A minibinder against a bacterial DNA repair methyltransferase

The target was a bacterial methylated-DNA--protein-cysteine methyltransferase, a protein that repairs DNA by transferring a methyl group from a damaged base to one of its own cysteines. The site comprised a largely nonpolar strand and loop near the amino terminus, a second, more polar loop, and the faces of two helices.

Target sequence: MNEMHLLDLPSPVGIIEIAGNAESVHSILFTDRNEPQHLLAAETPEPLKQCAQQLDEYFKGERTDFDLPLYSIGTPFQQEVWQALMEVEYAKTASYKDIAVAIGRDKAVRAVGSANSKNKLTIVVPCHRVIGSNGTLTGYAGTLERKEWLLAHERAVNEQSKLI

Starting binder sequence: SEAEELLRMIRFASRYTFSSVRSLREAEDRGQDRLEAWKETVLDMLGYGIDYAERGLRLFPKGSPEFEAVARIYRELLRARREVLQ

The two are predicted to dock like this:
Amino acid sequence: MNEMHLLDLPSPVGIIEIAGNAESVHSILFTDRNEPQHLLAAETPEPLKQCAQQLDEYFKGERTDFDLPLYSIGTPFQQEVWQALMEVEYAKTASYKDIAVAIGRDKAVRAVGSANSKNKLTIVVPCHRVIGSNGTLTGYAGTLERKEWLLAHERAVNEQSKLI
Amino acid sequence: SEAEELLRMIRFASRYTFSSVRSLREAEDRGQDRLEAWKETVLDMLGYGIDYAERGLRLFPKGSPEFEAVARIYRELLRARREVLQ
């Protein structure tokens, strides 16, 4: 059995906890901790180090997509939703209805919101890019303020890239 | 507006950063040792905050309320960084 490890990452929106093993990243979750608890160590698996590095690059505006081995556990419906989230481009948004239509379940909008809020791989699986049809920020795994921050960050980076 | 959004973004991130600075200082006041990794974490958060504040200072009109708000946050972040480095 591959042993599970944790790694804490500082970010503009608080300490992020990365979990995984030698094969893959299993979760990326916001915490309310002020003290880091899970420090980089010799035994820290490579996927967690890659995740921390890519997230640091994301927050610095140097990365817009991720290249990481991911592992998620969920119902088939949840996995369909999370897979569809991956198609929402950097600095773009989709509605919950858009996601429901994309997976062929156009009447399941509430269930899409619930699945979105249960995403364990925040940022990398971009649940923050899905918003209510009227622009409201609901159904998110983190706080609404963190969701708003991530969207603002991506728009600012995207706008800066147009000023060459 | 874009200016309002950027200012909210800077304010939100700075709240996390200052909370972490305060918590680290309280741990120092309690005499907690082995704080090097915690200090490094807080310095990384300060680095992000400083970068965002500098972006705001470049984008906001000098003399605007937004510029002045960010300038205040920026000075506070720089002060906090000096204190943590000491």

Every structure described here, and every gain, loss or tie, was estimated by computation and not measured.

The binder's first helix ran past target W149 and E145 toward N34. Its second helix reached from target L39 and P36, across P10 and P12, to F59 and K60. Each mutant was made from the running best, initially the starting design, and all changes were in the binder.

Under M45S, the interface with the target was predicted to become weaker. Binder M45, in the second helix, had rested against target P10 and G14, whereas serine only grazed P10. Binder W38 also lost its contacts with target N34. A short polar side chain probably left this nonpolar patch poorly covered, and methionine was retained.

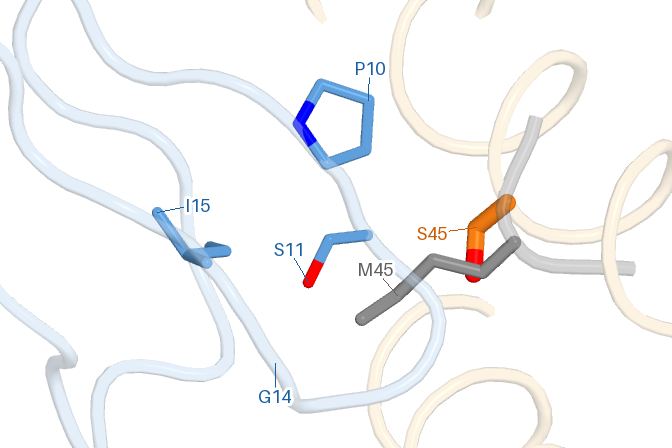
M45S is shown with the old side chain in gray, the new one in orange, and target P10, S11, G14 and I15 in blue. Each close-up shows one of several predicted models, with close polar atoms joined by dashes; a bond that most other predictions lack is treated as absent in the text.

The A13E/R55A mutant was expected to bind about as tightly as the running best. Glutamate at position 13, in the first helix, lay against target P12 as alanine had. Binder R55, in the second helix, had only brushed target Q160, so its removal gave up little contact. Neither change was carried forward.

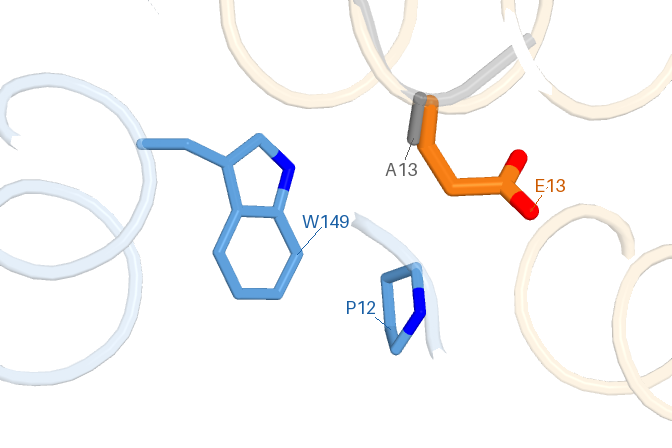
A13E is shown with target P12 and W149.

Y52E left the modelled hold on the target far looser. From the second helix, the tyrosine had contacted target P12 and W149 and hydrogen bonded to H153 and the backbone of F59. Glutamate made no lasting contact, and the binder adopted a different pose. The combination of a broad ring and a hydroxyl apparently helped to seat the binder, and Y52 stayed.

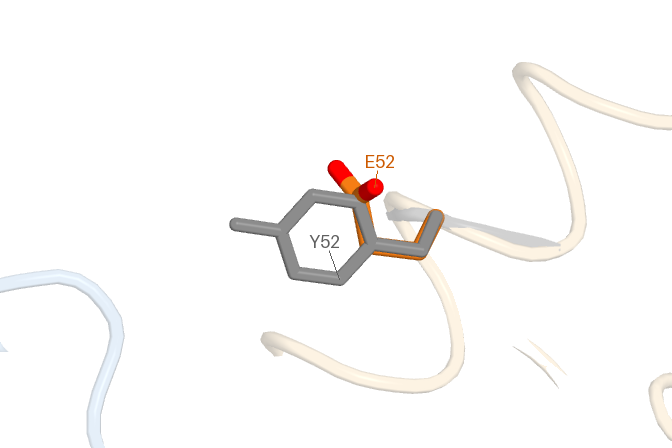
Y52E is shown with the old binder laid onto the new pose and no target residue near enough to draw.

With F12W/M45Q, the predicted interface became much weaker. Binder F12, in the first helix, had nestled among target V13, E145, R146 and W149, while binder M45 had covered target P10 and G14. The mutant could not be placed reliably, so its contacts were unknown. Crowding by tryptophan or the polarity of glutamine might have been responsible, and both changes were dropped.

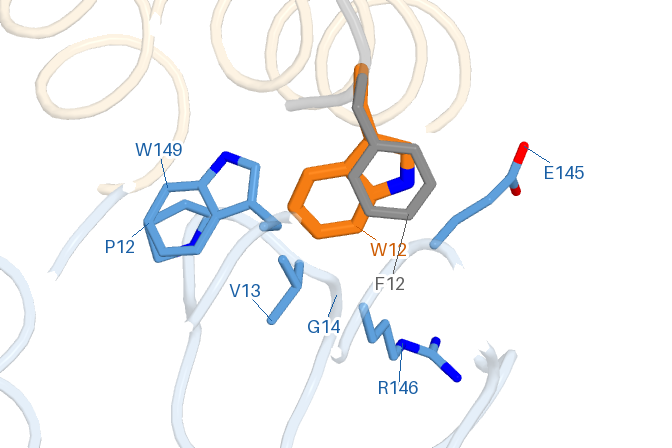
F12W is shown on the earlier design's pose, with target P12, V13, G14, E145, R146 and W149.

The Y16I/W38V mutant was predicted to bind less tightly than the running best. Binder Y16, in the first helix, had lain across target V13, G14 and R146 and hydrogen bonded to R146, but isoleucine only skimmed P12, V13 and G14. In the second helix, binder W38 had spanned target N34, E35 and P36, of which valine kept only E35. Both branched side chains seemed too short to replace the rings, despite a new hydrogen bond from binder R34 to the target P36 backbone. The pair was discarded.

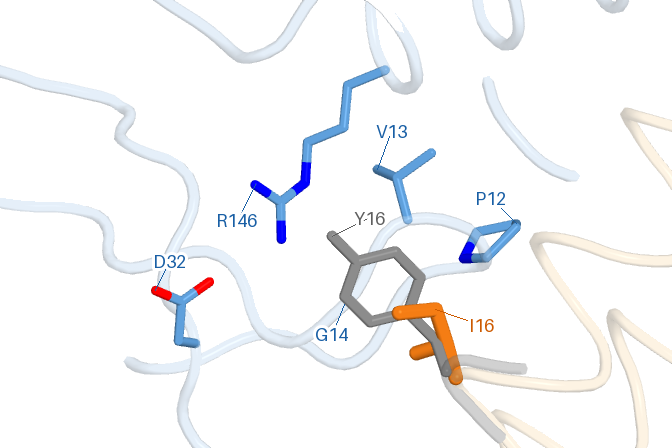
Y16I is shown with target P12, V13, G14, D32 and R146.

R11E left the computed hold on the target tighter. Neither arginine nor glutamate at this first-helix position touched the target consistently, and the salt bridge from binder R15 to target E145 was lost, so the contacts did not explain the gain. An effect on the binder's overall charge or helix stability was conceivable. This mutant became the running best.

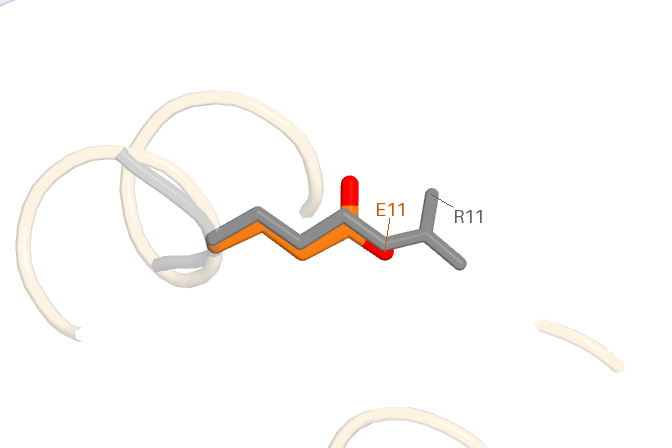
R11E is shown with no target residue near enough to draw.

Under A37V/M45H, the interface was predicted to weaken greatly. In the second helix of the running best, A37 sat against target L39, and binder M45 now only brushed target P10, S11 and G14. No dependable arrangement emerged for the mutant. Valine is less suited to a helix than alanine, and histidine is more polar and rigid than methionine, so either could have contributed. Neither was kept.

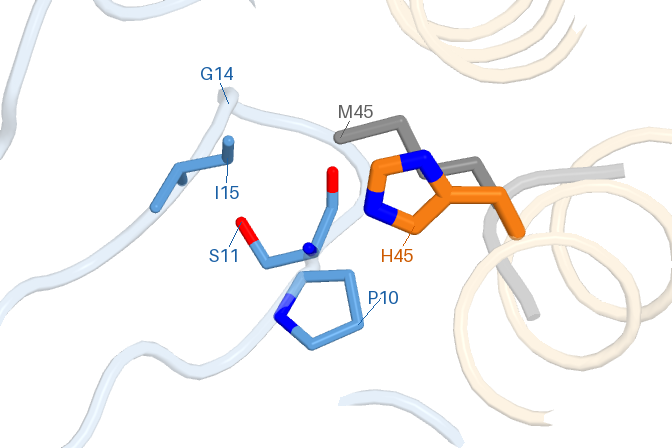
M45H is shown with target P10, S11, G14 and I15.

Taken alone, W38K was expected to make binding far less tight. Tryptophan had covered target N34, E35 and P36 and hydrogen bonded to the N34 backbone, whereas lysine made only glancing contact with E35 and P36. Binder Y16 and T41 also lost their packing with target R146 and I15, respectively. Neither a positive charge near target E35 nor new polar contacts elsewhere appeared to substitute for a flat ring on this loop, and the change was dropped.

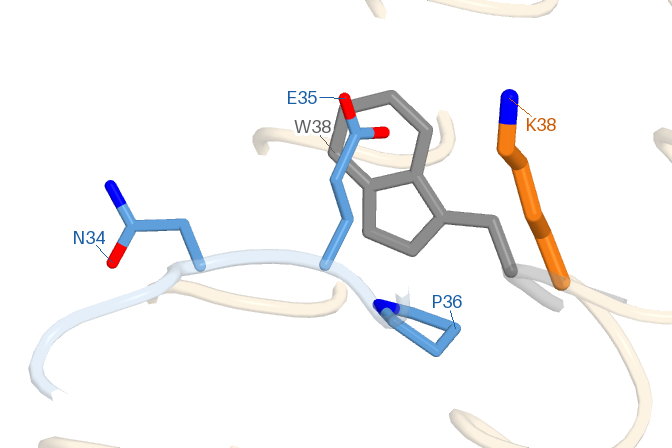
W38K is shown with target N34, E35 and P36.

A37N/M45F left the predicted hold much looser. Asparagine still met target L39, and phenylalanine engaged target P10, G14 and I15 more fully than methionine had. In the first helix, however, binder A13 parted from target W149, binder Y16 lost its packing with target R146, and binder S20 lost its hydrogen bond to target N34. A bulky ring may have gained local contact at the expense of the neighboring helix, although asparagine, a poor helix former, could also have mattered. The pair was set aside.

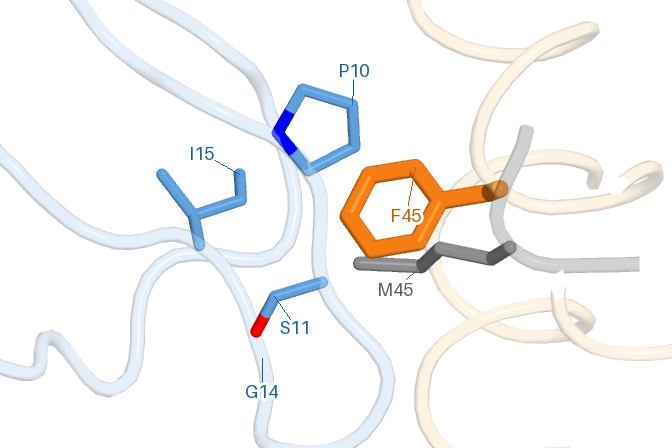
M45F is shown with target P10, S11, G14 and I15.

With S23H/Y48T, the modelled interface became far weaker. Binder S23, in the first helix, had touched target N34. Binder Y48, in the second, had bridged target S11 and P12 to F59 and K60 while hydrogen bonding to D56. The mutant had no trustworthy placement. Loss of the well-connected tyrosine was a plausible cause, but the two changes were not separated, and neither was retained.

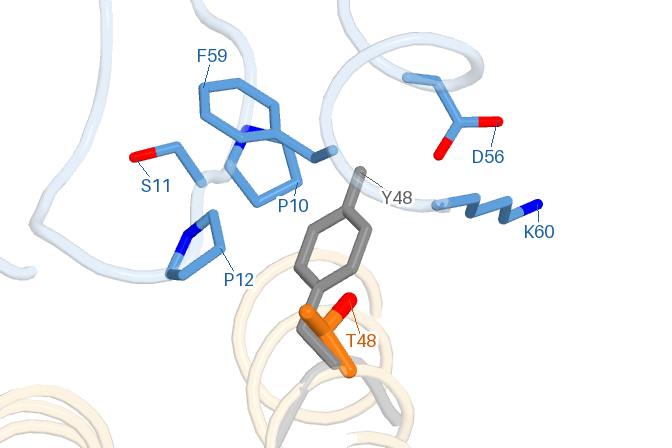
Y48T is shown on the earlier design's pose, with target P10, S11, P12, D56, F59 and K60.

On its own, S19H gave a mutant predicted to bind about as tightly as the running best. Histidine preserved the hydrogen bond that this first-helix serine had made to target N34, suggesting that either polar side chain could serve. Binder A13 lost contact with target W149, and binder S20 its bond to target N34, at no evident net cost. Serine stayed.

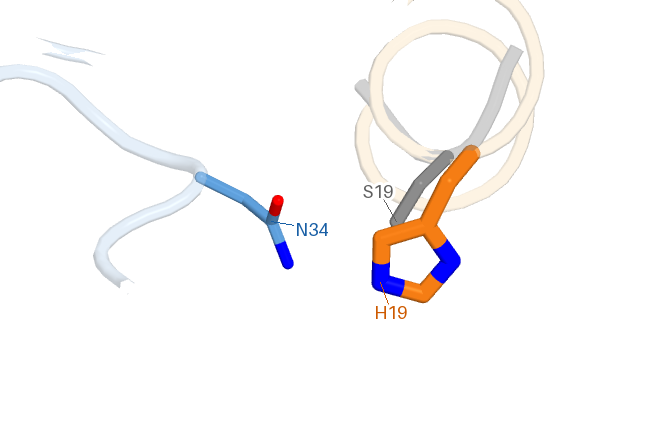
S19H is shown with target N34.

W38F tightened the binder's predicted hold. Phenylalanine still covered target N34, E35 and P36, although it could not donate tryptophan's hydrogen bond to the N34 backbone. Binder S20 switched from the side chain of target N34 to its backbone, and binder S23 and Q32 gained hydrogen bonds to target N34 and E35, respectively. Together with the lysine and valine mutants, this suggested that the aromatic face mattered most, and that a smaller ring let polar neighbors settle around the loop. W38F joined R11E in the running best.

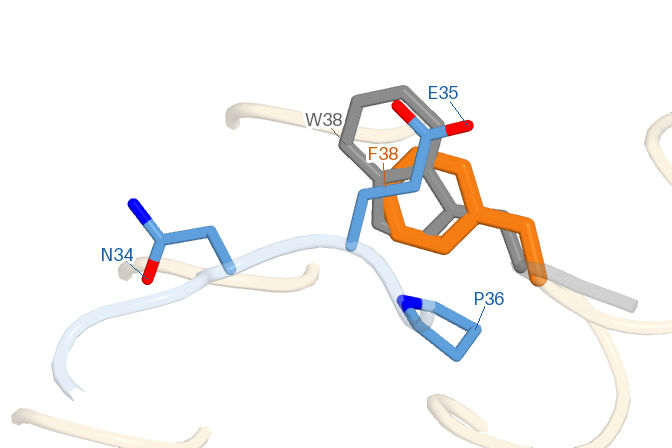
W38F is shown with target N34, E35 and P36.

Under F12L/A13S, the interface was computed to become stronger. Leucine kept phenylalanine's contacts with target E145 and W149 but gave up V13 and R146. Serine lost alanine's contact with target W149, stayed against P12 and added a hydrogen bond to its backbone. Binder R15 regained its salt bridge to target E145, binder Y16 hydrogen bonded to the same glutamate, and binder M45 settled onto target G14. The smaller leucine may have made room for this polar network while serine secured the loop, but credit could go only to the pair. Both changes were carried forward.

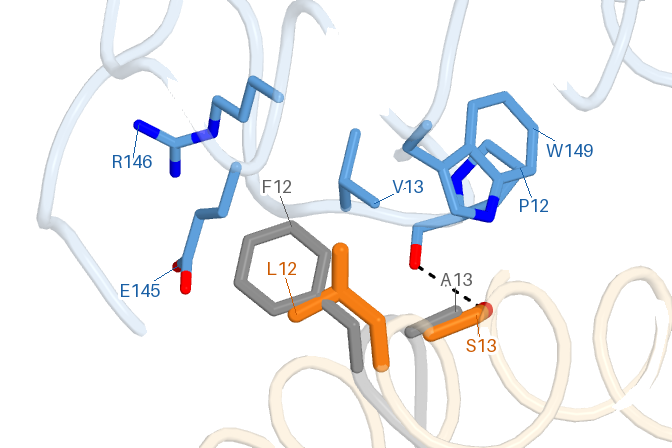
F12L/A13S is shown with target P12, V13, E145, R146 and W149.

The A37M mutant was expected to bind roughly as tightly as the running best. Methionine leaned on target L39 just as alanine had, and binder S23 lost its hydrogen bond to target N34. The longer side chain found no additional partner, which may be why it offered no advantage, and alanine remained.

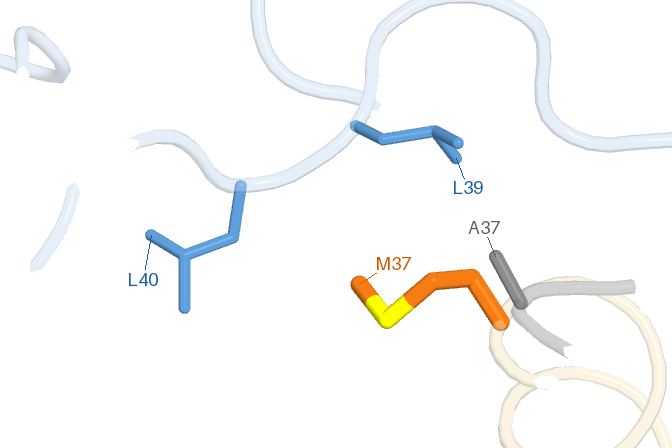
A37M is shown with target L39 and L40.

T41I/D44F left the modelled hold about as it was. In the second helix, isoleucine kept threonine's contacts with target P10 and P36 but lost I15, while phenylalanine kept aspartate's contact with target P10 and also reached D56. Binder R34 gained contact with target L39, but binder S19 and S23 lost their hydrogen bonds to target N34. Added nonpolar contact seemed to be offset by such losses, and the pair was not adopted.

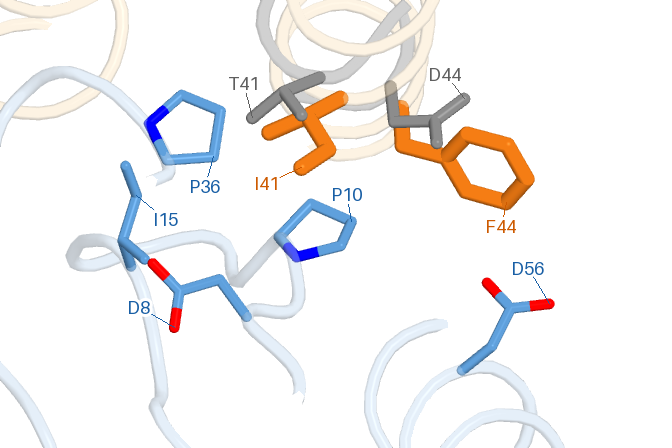
T41I/D44F is shown with target D8, P10, I15, P36 and D56.

Under Y48Q, the predicted interface became far weaker. Tyrosine had fitted against target P10, S11, P12, F59 and K60 and hydrogen bonded to D56, whereas glutamine scarcely reached P12, F59 and K60. The binder shifted, and its S13 and Y16 lost their hydrogen bonds to the target P12 backbone and E145. In agreement with the mutant containing Y48T, this single change implied that the tyrosine positioned the whole binder, and Y48 was retained.

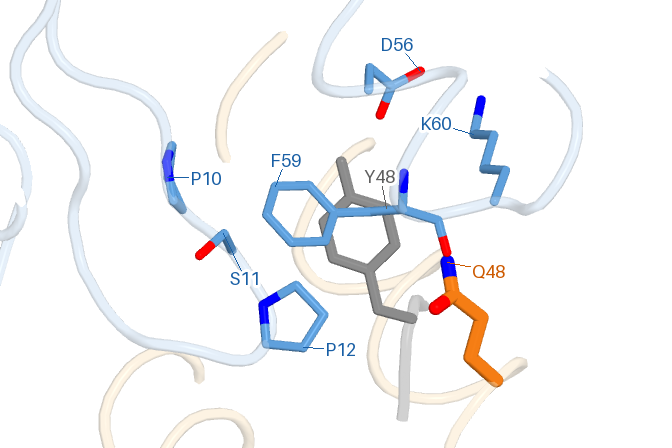
Y48Q is shown with target P10, S11, P12, D56, F59 and K60.

The best design overall carried R11E/F12L/A13S/W38F. Its interface was modelled with confidence, and it was predicted to bind far better than the starting design.

Final binder sequence: SEAEELLRMIELSSRYTFSSVRSLREAEDRGQDRLEAFKETVLDMLGYGIDYAERGLRLFPKGSPEFEAVARIYRELLRARREVLQ

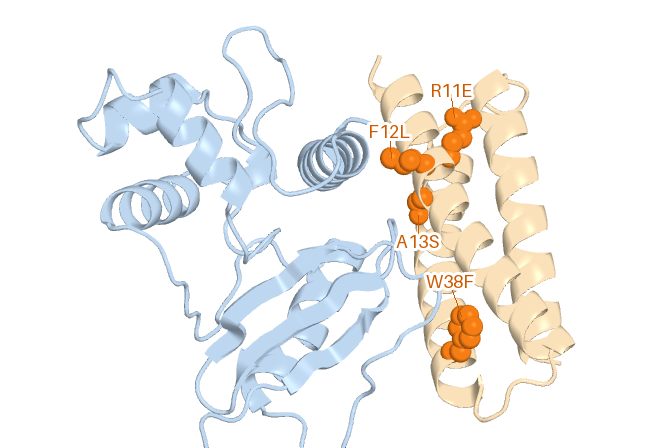
The whole final complex is shown with the target in pale blue, the binder in pale orange, and the side chains that differ from the start as orange spheres.

Against this target, the predictions favored aromatic anchors along the binder's second helix: Y48 between target P12 and the helix bearing D56, Y52 against target W149 and H153, and a ring at position 38, preferably phenylalanine, over target N34, E35 and P36. Replacing these with glutamine, glutamate and lysine, respectively, brought large predicted losses. Flexible, nonpolar methionine was favored at binder position 45, beside target P10 and G14. Serine there fared worse alone, as did glutamine, histidine and phenylalanine within pairs.

In the first helix, the predictions favored L12 together with S13, tyrosine at position 16 (replaced only within a pair), and hydrogen-bonding side chains facing target N34. They also preferred glutamate to arginine at binder position 11, for reasons the contacts did not reveal. Extra nonpolar bulk at binder positions 37, 41 and 44 brought no predicted benefit. On balance, the predictions favored keeping the anchors aromatic and refining the hydrogen bonds around them, while avoiding short or charged substitutes for the rings.